The target is a bacterial protein, the transcription regulator PadR N-terminal domain-containing protein, and its sequence may be one domain of the whole: MDERPLNATAASLLGFLHEGSKTGWDLVVTAQERIGKFWSITTSQVYRELAAMERAGLIEAGERGARERKPYTLTDEGRRAFAEWIEREPGQENIRYPLLLTVAFGAHLPPERLAAMLDAHRAAHESQLAEYERDAAVHGSNRFALATLDFGIVYERAVLDWFDLVEDRLGQ
The binder is a 71-residue minibinder, and it starts from this sequence: PLTRDDVASLFAALFENDFDPDDSIVIPMIEMILEILRLLDDGDDEEAEDMYIDLEEGMAEYIEQRFLDRQ

Folding the sequences together gives this model.
Amino acid sequence: MDERPLNATAASLLGFLHEGSKTGWDLVVTAQERIGKFWSITTSQVYRELAAMERAGLIEAGERGARERKPYTLTDEGRRAFAEWIEREPGQENIRYPLLLTVAFGAHLPPERLAAMLDAHRAAHESQLAEYERDAAVHGSNRFALATLDFGIVYERAVLDWFDLVEDRLGQ
Amino acid sequence: PLTRDDVASLFAALFENDFDPDDSIVIPMIEMILEILRLLDDGDDEEAEDMYIDLEEGMAEYIEQRFLDRQ
């Protein structure tokens, strides 16, 4: 009965487990650090998928004593499931921009309130870009991780360019 | 056995220690606390305890790293 396809959250966890035994907490931290900027994963999703994958035989819990963390390792089945998943064609992204939706109806706002929203969001994106640039400066030799970080840097720079344009357009 | 008071104490410990509210791990820690409480309410005590142990040790590691980073 549990024949549903491997979802992206579950596949990501299997991916991280190729590096060795990890607990649910290790996986939450790893997911936030490595893919959290572009892939939404909640803590409850992580733990639910781990329980489901253990029941399905894709991972197994290691031995532990009382009051010890529950470590997981990949099984051969889990390695095969991940290998099959990673070869599938990625789907189209589905992007929503709440700030753009607000701007589209911006005539309904007092100009000074819209300006304040734009300033706050610009500041948030400036902070995000600075974080990415620090991460790029200290990252090692993992070229695949750097490739996704490069996307974030280019994206944030483009968004900041847009803030300049939107301020000109709206007389801010 | 794990109680709601144990979880509340763990939550209080996070608040009472030096943490950066903008740190990307803070929201996941809070989500874990809420999920543990939900599991206890549902009677899923073993799952709740497994998550509690993970969280308690992860929080301790986080707090220690915050201390070392300030040195």
Structures and binding outcomes alike are computed from modelled complexes of target and binder; nothing here is measured.

What happens when two positions on the binder's helix 2 change together, M32Y and E35D? The starting design is the first parent, the best design so far against which each mutant is compared. Its modelled pose is too uncertain to say what M32 or E35 touches. The double mutant is far superior by the score and becomes the parent. Y32 now lies against the target's W25 and T43, while D35 hydrogen-bonds to T43 and packs against Y47. An aromatic ring and a short acid plausibly suit this mixed surface, though the pair cannot be split.

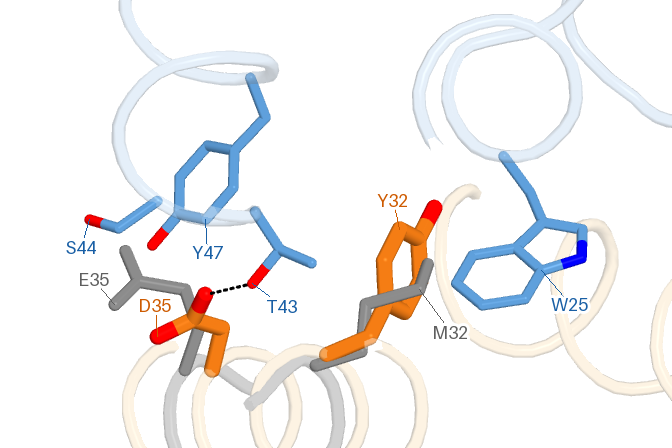
Close-up of M32Y and E35D, with the old side chains gray, the new ones orange and the target's W25, T43, S44 and Y47 blue. Only one of the repeated predictions is pictured each time, with dashes for its possible hydrogen bonds; a bond that most other predictions lack is treated as absent in the text.

Can an aromatic replace an acid on helix 3? The substitution is E49Y, and in the parent E49 forms a salt bridge with R67 in a target loop. The mutant is predicted to destabilize the complex, by a plain margin, so the parent stays. Y49 still packs on R67 and hydrogen-bonds to it, and the binder's M59 gains contact with W25. The likely cost is the lost charge pairing, since tyrosine is neutral.

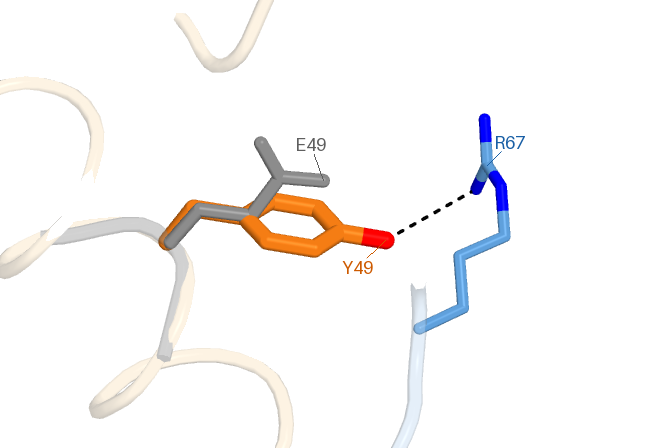
Close-up of E49Y beside the target's R67.

What does a proline do within helix 2, and what if it becomes leucine? P28 only grazes the target's W25, V28, Q32 and T43, and the substitution is P28L. The modelled interface improves clearly, and the mutant becomes the parent. L28 settles against V28 and V29 of the target, Y32 adds packing and a hydrogen bond to Y47, and D50 gains a salt bridge with K70. D54 gives up its contacts with T23 and G24. Leucine probably helps as a larger, greasy side chain facing nonpolar neighbors.

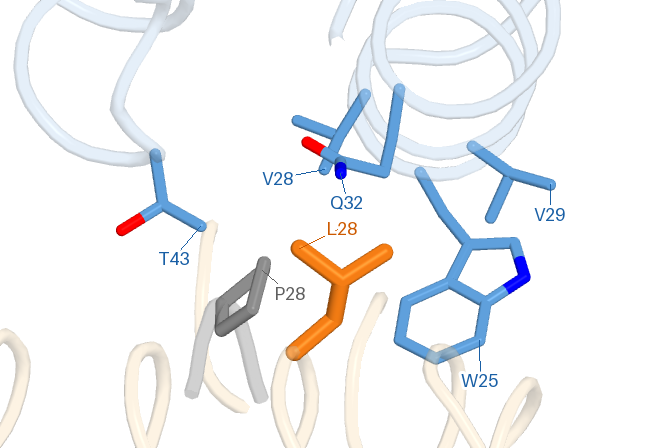
Close-up of P28L with the target's W25, V28, V29, Q32 and T43.

How much does a methionine in the middle of helix 3 matter? In M51T, a long nonpolar side chain that packs on the target's Y47 gives way to a short one carrying a hydroxyl. The substitution is predicted to be severely damaging, and the parent is kept. The mutant's pose is too uncertain for new contacts to be read. The loss of nonpolar reach toward Y47 is a reasonable suspect.

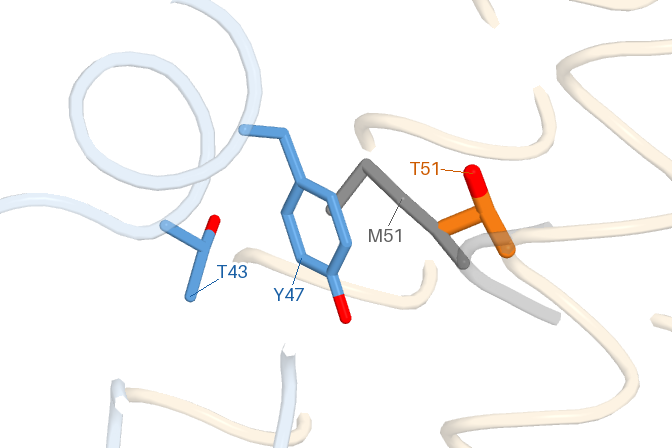
Close-up of M51T with the target's T43 and Y47.

Does Y32 need its hydroxyl, or only its ring? This mutant carries Y32F together with I53M on helix 3. Y32 packs on W25, V28, T43 and Y47 and hydrogen-bonds to Y47; I53 packs on R67, E68 and R69. The pair is computed to be highly unfavorable, and the parent stands. F32 keeps W25, T43 and Y47 but cannot make the hydrogen bond, while M53 has only slight contact with E68. D54 also loses W25. Either substitution, or both, could be responsible.

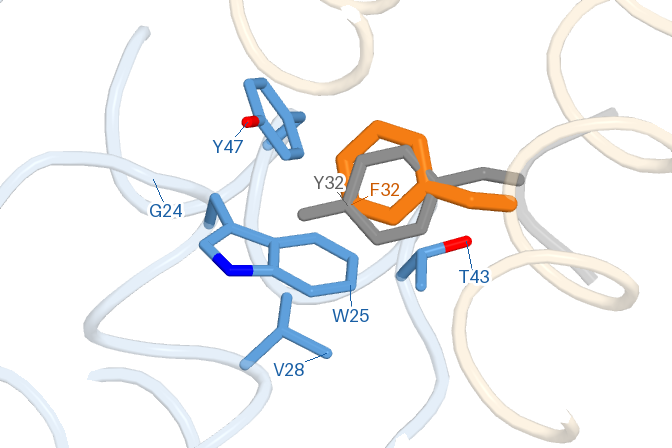
Close-up of Y32F with the target's G24, W25, V28, T43 and Y47.

Now remove two acids at once: what follows from D35R and D50G? D35 hydrogen-bonds to T43 and to the backbone of S44, and also packs on S44. D50, on helix 3, pairs with R64 and K70. The double mutant is far inferior by the score, and the parent remains. Its pose is not settled enough to show replacement contacts. Losing negative charge near a basic loop probably hurts, but the two effects are not separated.

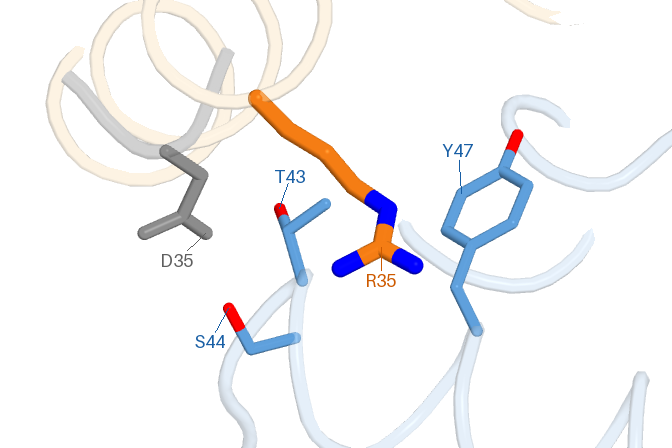
Close-up of D35R with the target's T43, S44 and Y47.

What if a side chain that touches the target is trimmed by one carbon? The substitution is I25V, near the start of helix 2, where the binder's I25 packs on the target's W25. It is predicted to be advantageous by a plain margin, and the mutant becomes the parent. V25 itself has no lasting contact, but L28 now packs on W25, E31 hydrogen-bonds to Q32, and D35 bonds to the backbone of T43. In exchange, M29 and D54 lose contacts with W25, and E57 loses its salt bridge with R69. Perhaps the smaller residue makes room for L28; the contacts alone do not prove it.

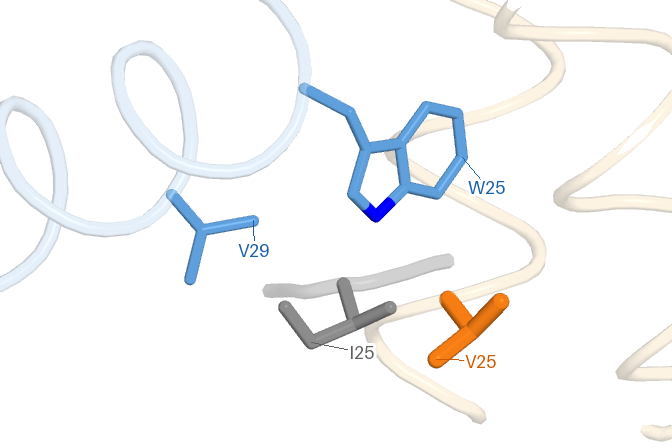
Close-up of I25V with the target's W25 and V29.

Is any nonpolar residue good enough at position 51? M51V keeps the greasy character but shortens the side chain; M51 packs on T43, S44 and Y47. The mutant is predicted to destabilize the complex strongly, and the parent holds. V51 still meets T43 and Y47 but not S44, and D35 loses hydrogen bonds to T43 and S44 while packing on T43. Valine is probably too short to fill the space methionine does.

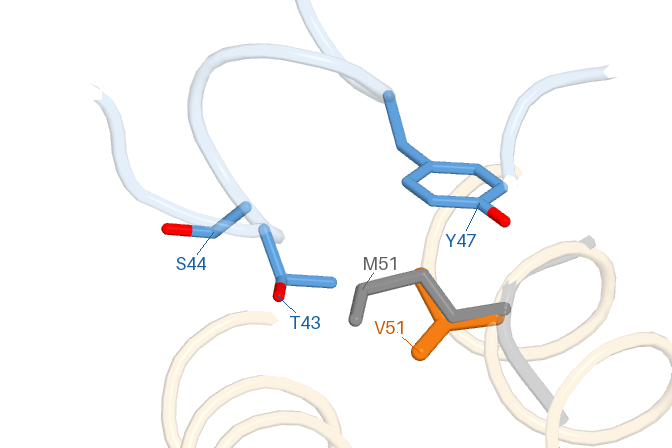
Close-up of M51V with the target's T43, S44 and Y47.

Does the length of an acid matter at position 61, late in helix 3? E61 forms a salt bridge with R69, and E61D shortens it while keeping the charge. The score barely moves: the substitution is predicted to be tolerated, without a gain, so the parent is retained. D61 pairs with both R67 and R69. Preserved charge is the simplest explanation.

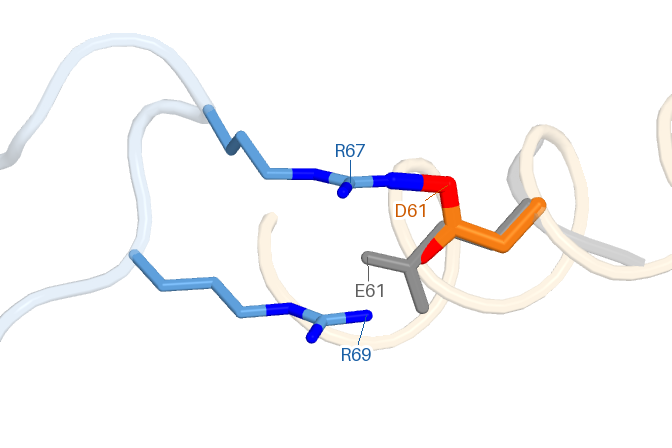
Close-up of E61D with the target's R67 and R69.

What of an acid made longer and another removed? D44E sits in the loop between helices 2 and 3, where D44 pairs with R48; E57A sits on helix 3, where E57 packs on R67 and R69. Together they leave the prediction essentially unchanged, and the parent stays. E44 keeps the salt bridge and also packs on R48, while A57 still packs on both arginines. A60 gains R67, but E47 loses R48 and I53 loses R64. The retained contacts fit a neutral result, but say nothing of either substitution alone.

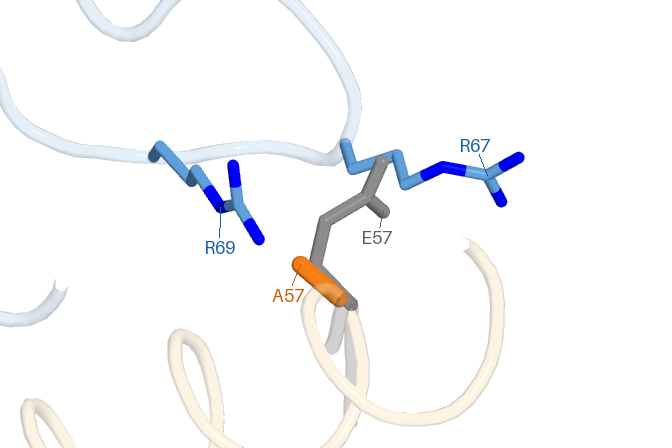
Close-up of E57A with the target's R67 and R69.

Can a residue that touches nothing on the target still matter? D5, on helix 1, has no steady target contact, and the substitution is D5A. The modelled interface deteriorates, so the parent is kept. A5 touches nothing either, and the one listed loss is a hydrogen bond from D35 to S44. The contacts do not really explain this result.

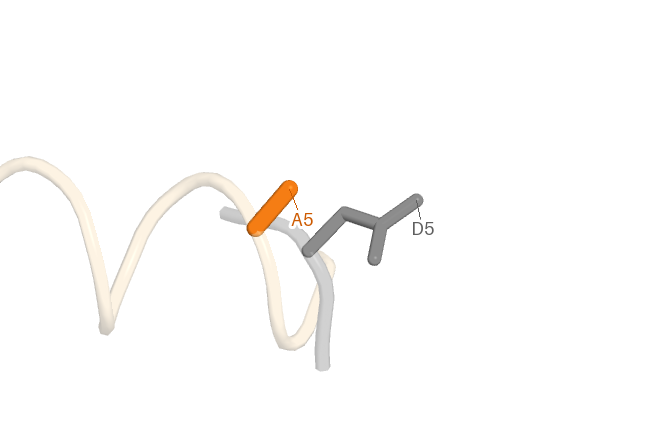
Close-up of D5A, with no target residue near enough to be drawn.

What does D44E do by itself? D44 again starts with its salt bridge to R48. Alone, the substitution is computed to be highly unfavorable, and the parent survives. E44 has no steady contact here, and hydrogen bonds from E31 to Q32 and from D35 to T43 and S44 disappear, although E57 regains R69. The same charge on a longer side chain evidently does not guarantee the same pairing. Why E57A accompanies a milder result is unclear.

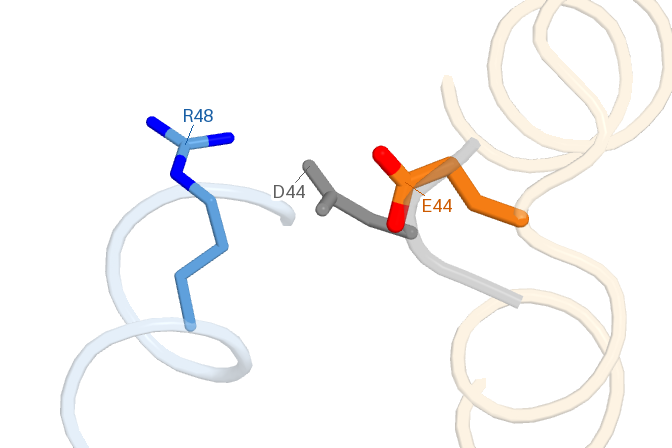
Close-up of D44E with the target's R48.

Would a greasy residue at 47 and an acid at 58 suit helix 3? The mutant carries E47I and G58E. E47 packs on the target's Y47, R48 and A51, while G58 makes only light contact with W25 and R69. The score stays about level, and the parent is not replaced. I47 keeps Y47 and R48; E58 packs on W25 and pairs with R69, but sits near the like-charged D26 of the target. E31 and D35 lose hydrogen bonds. Gains and costs may offset each other, with neither substitution isolated.

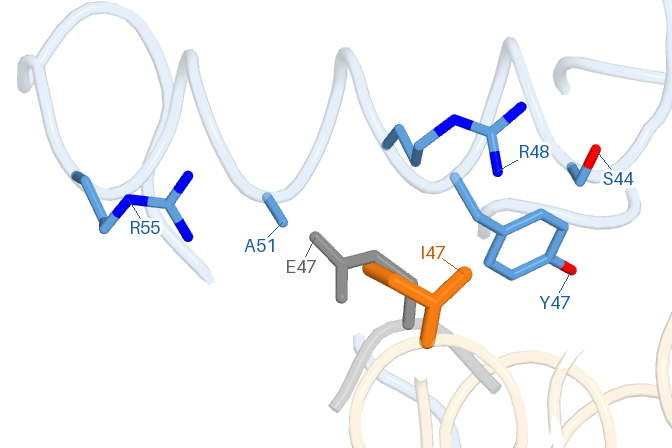
Close-up of E47I with the target's S44, Y47, R48, A51 and R55.

Can a small polar residue do the work of D35? D35 hydrogen-bonds to T43 and S44, side chains and backbone alike, and packs on S44. With D35S, the complex is predicted to be strongly destabilized, and the parent remains. S35 makes no steady contact; V25 and L28 pick up W25 and Q32 respectively, yet Y32 loses V28 and L39 loses S44. Serine is polar but lacks the carboxylate, which is probably what counts.

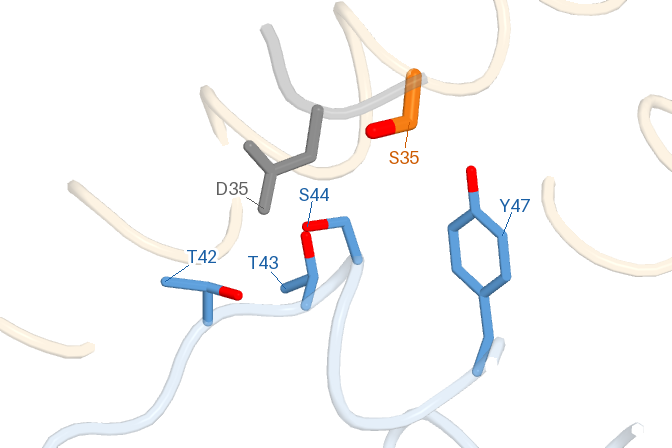
Close-up of D35S with the target's T42, T43, S44 and Y47.

What about a ring at position 51? M51 packs on T43, S44 and Y47, and M51H offers a more polar, aromatic side chain. The mutant is far inferior by the score, leaving the parent in place. The pose shifts, H51 keeps only Y47, and D35 loses its hydrogen bond to the backbone of T43. Histidine seems a poor stand-in for a flexible, nonpolar chain.

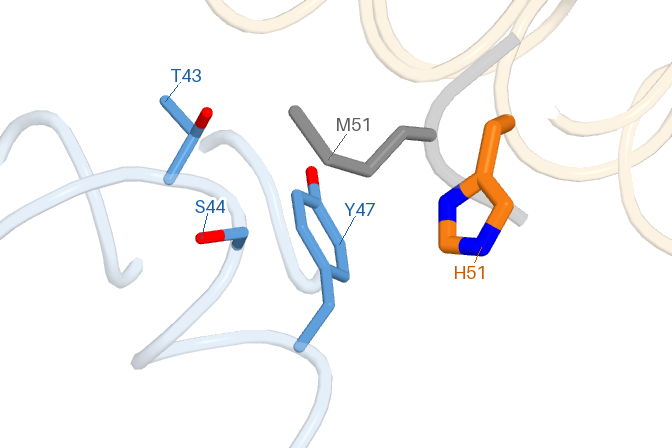
Close-up of M51H with the target's T43, S44 and Y47.

If aspartate is an option at 61, is phenylalanine? E61F replaces the acid that pairs with R69. The substitution is predicted to be badly damaging, and the parent stays. F61 finds no steady contact. Without a negative charge, it cannot form a salt bridge with the arginines.

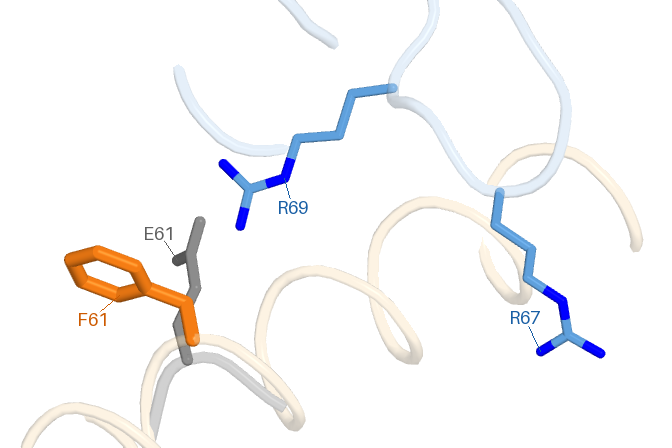
Close-up of E61F with the target's R67 and R69.

Does giving glycine a side chain add useful contact? In G58Q, a residue that lightly meets W25 and R69 becomes long, polar and neutral. The modelled interface deteriorates plainly, and the parent is kept. Q58 does pack on W25, and E46 gains a salt bridge with K70, but E31, D35 and I53 lose contacts with Q32, S44 and R64. The added bulk may disturb more than it contributes.

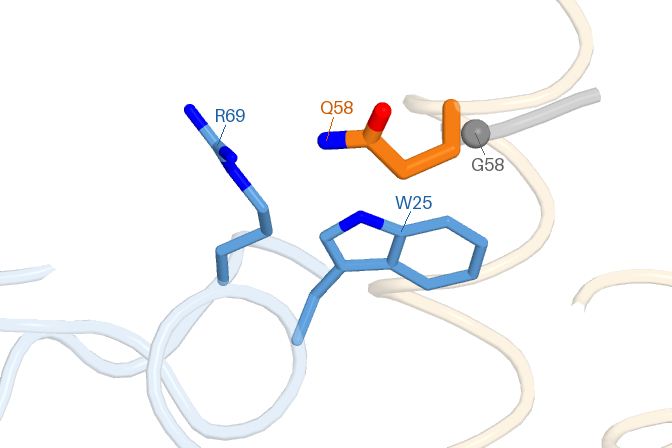
Close-up of G58Q with the target's W25 and R69.

Finally, what if two side chains shrink together, L28V and E47D? L28 packs on W25, and E47 packs on Y47, R48 and A51. The pair is predicted to be unfavorable by a plain margin, so the parent stands. V28 reaches W25, V28 and Q32 of the target, but D47 has no steady contact, and E31 and D35 lose hydrogen bonds. The shorter acid may fall short, though the pair leaves the blame unassigned.

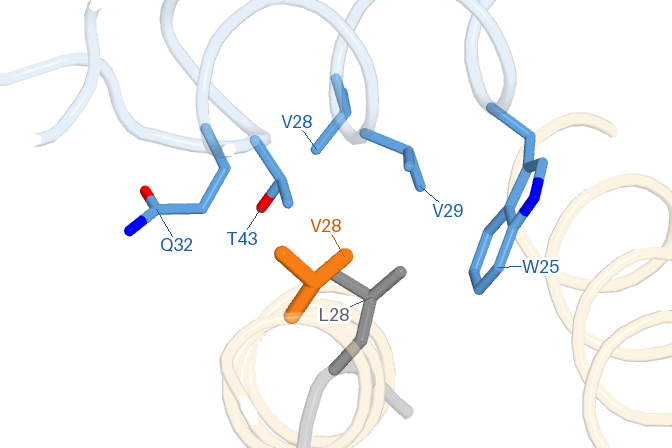
Close-up of L28V with the target's W25, V28, V29, Q32 and T43.

The best design overall is therefore the I25V mutant, which carries I25V, P28L, M32Y and E35D and is predicted to be far superior to the start: PLTRDDVASLFAALFENDFDPDDSVVILMIEYILDILRLLDDGDDEEAEDMYIDLEEGMAEYIEQRFLDRQ

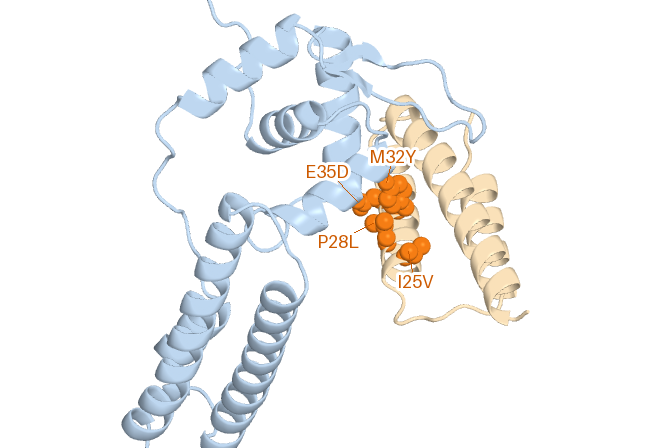
The whole final complex, with the target pale blue, the binder pale orange and the side chains that differ from the start as orange spheres.

So what does this target want from a binder? The predictions favor a helix 2 that offers a nonpolar residue at 28 for W25 and its neighbors, a tyrosine at 32 for W25, V28, T43 and Y47, and an aspartate at 35 for T43 and S44. Serine at 35 fares badly alone; the case for the tyrosine hydroxyl is weaker, because Y32F is tried only alongside I53M. On helix 3, position 51 calls for methionine: threonine, valine and histidine all fare much worse. Around it, acids suit the target's basic residues. D44 faces R48, D50 faces R64 and K70, and E49 and E61 face R67 and R69. At 61 either acid serves, but at 44 the longer one is risky. Avoid trading these acids for neutral aromatics, and be wary of filling G58 with glutamine. Remember D5, too: a position far from the interface can still shift the prediction for reasons the contacts do not show.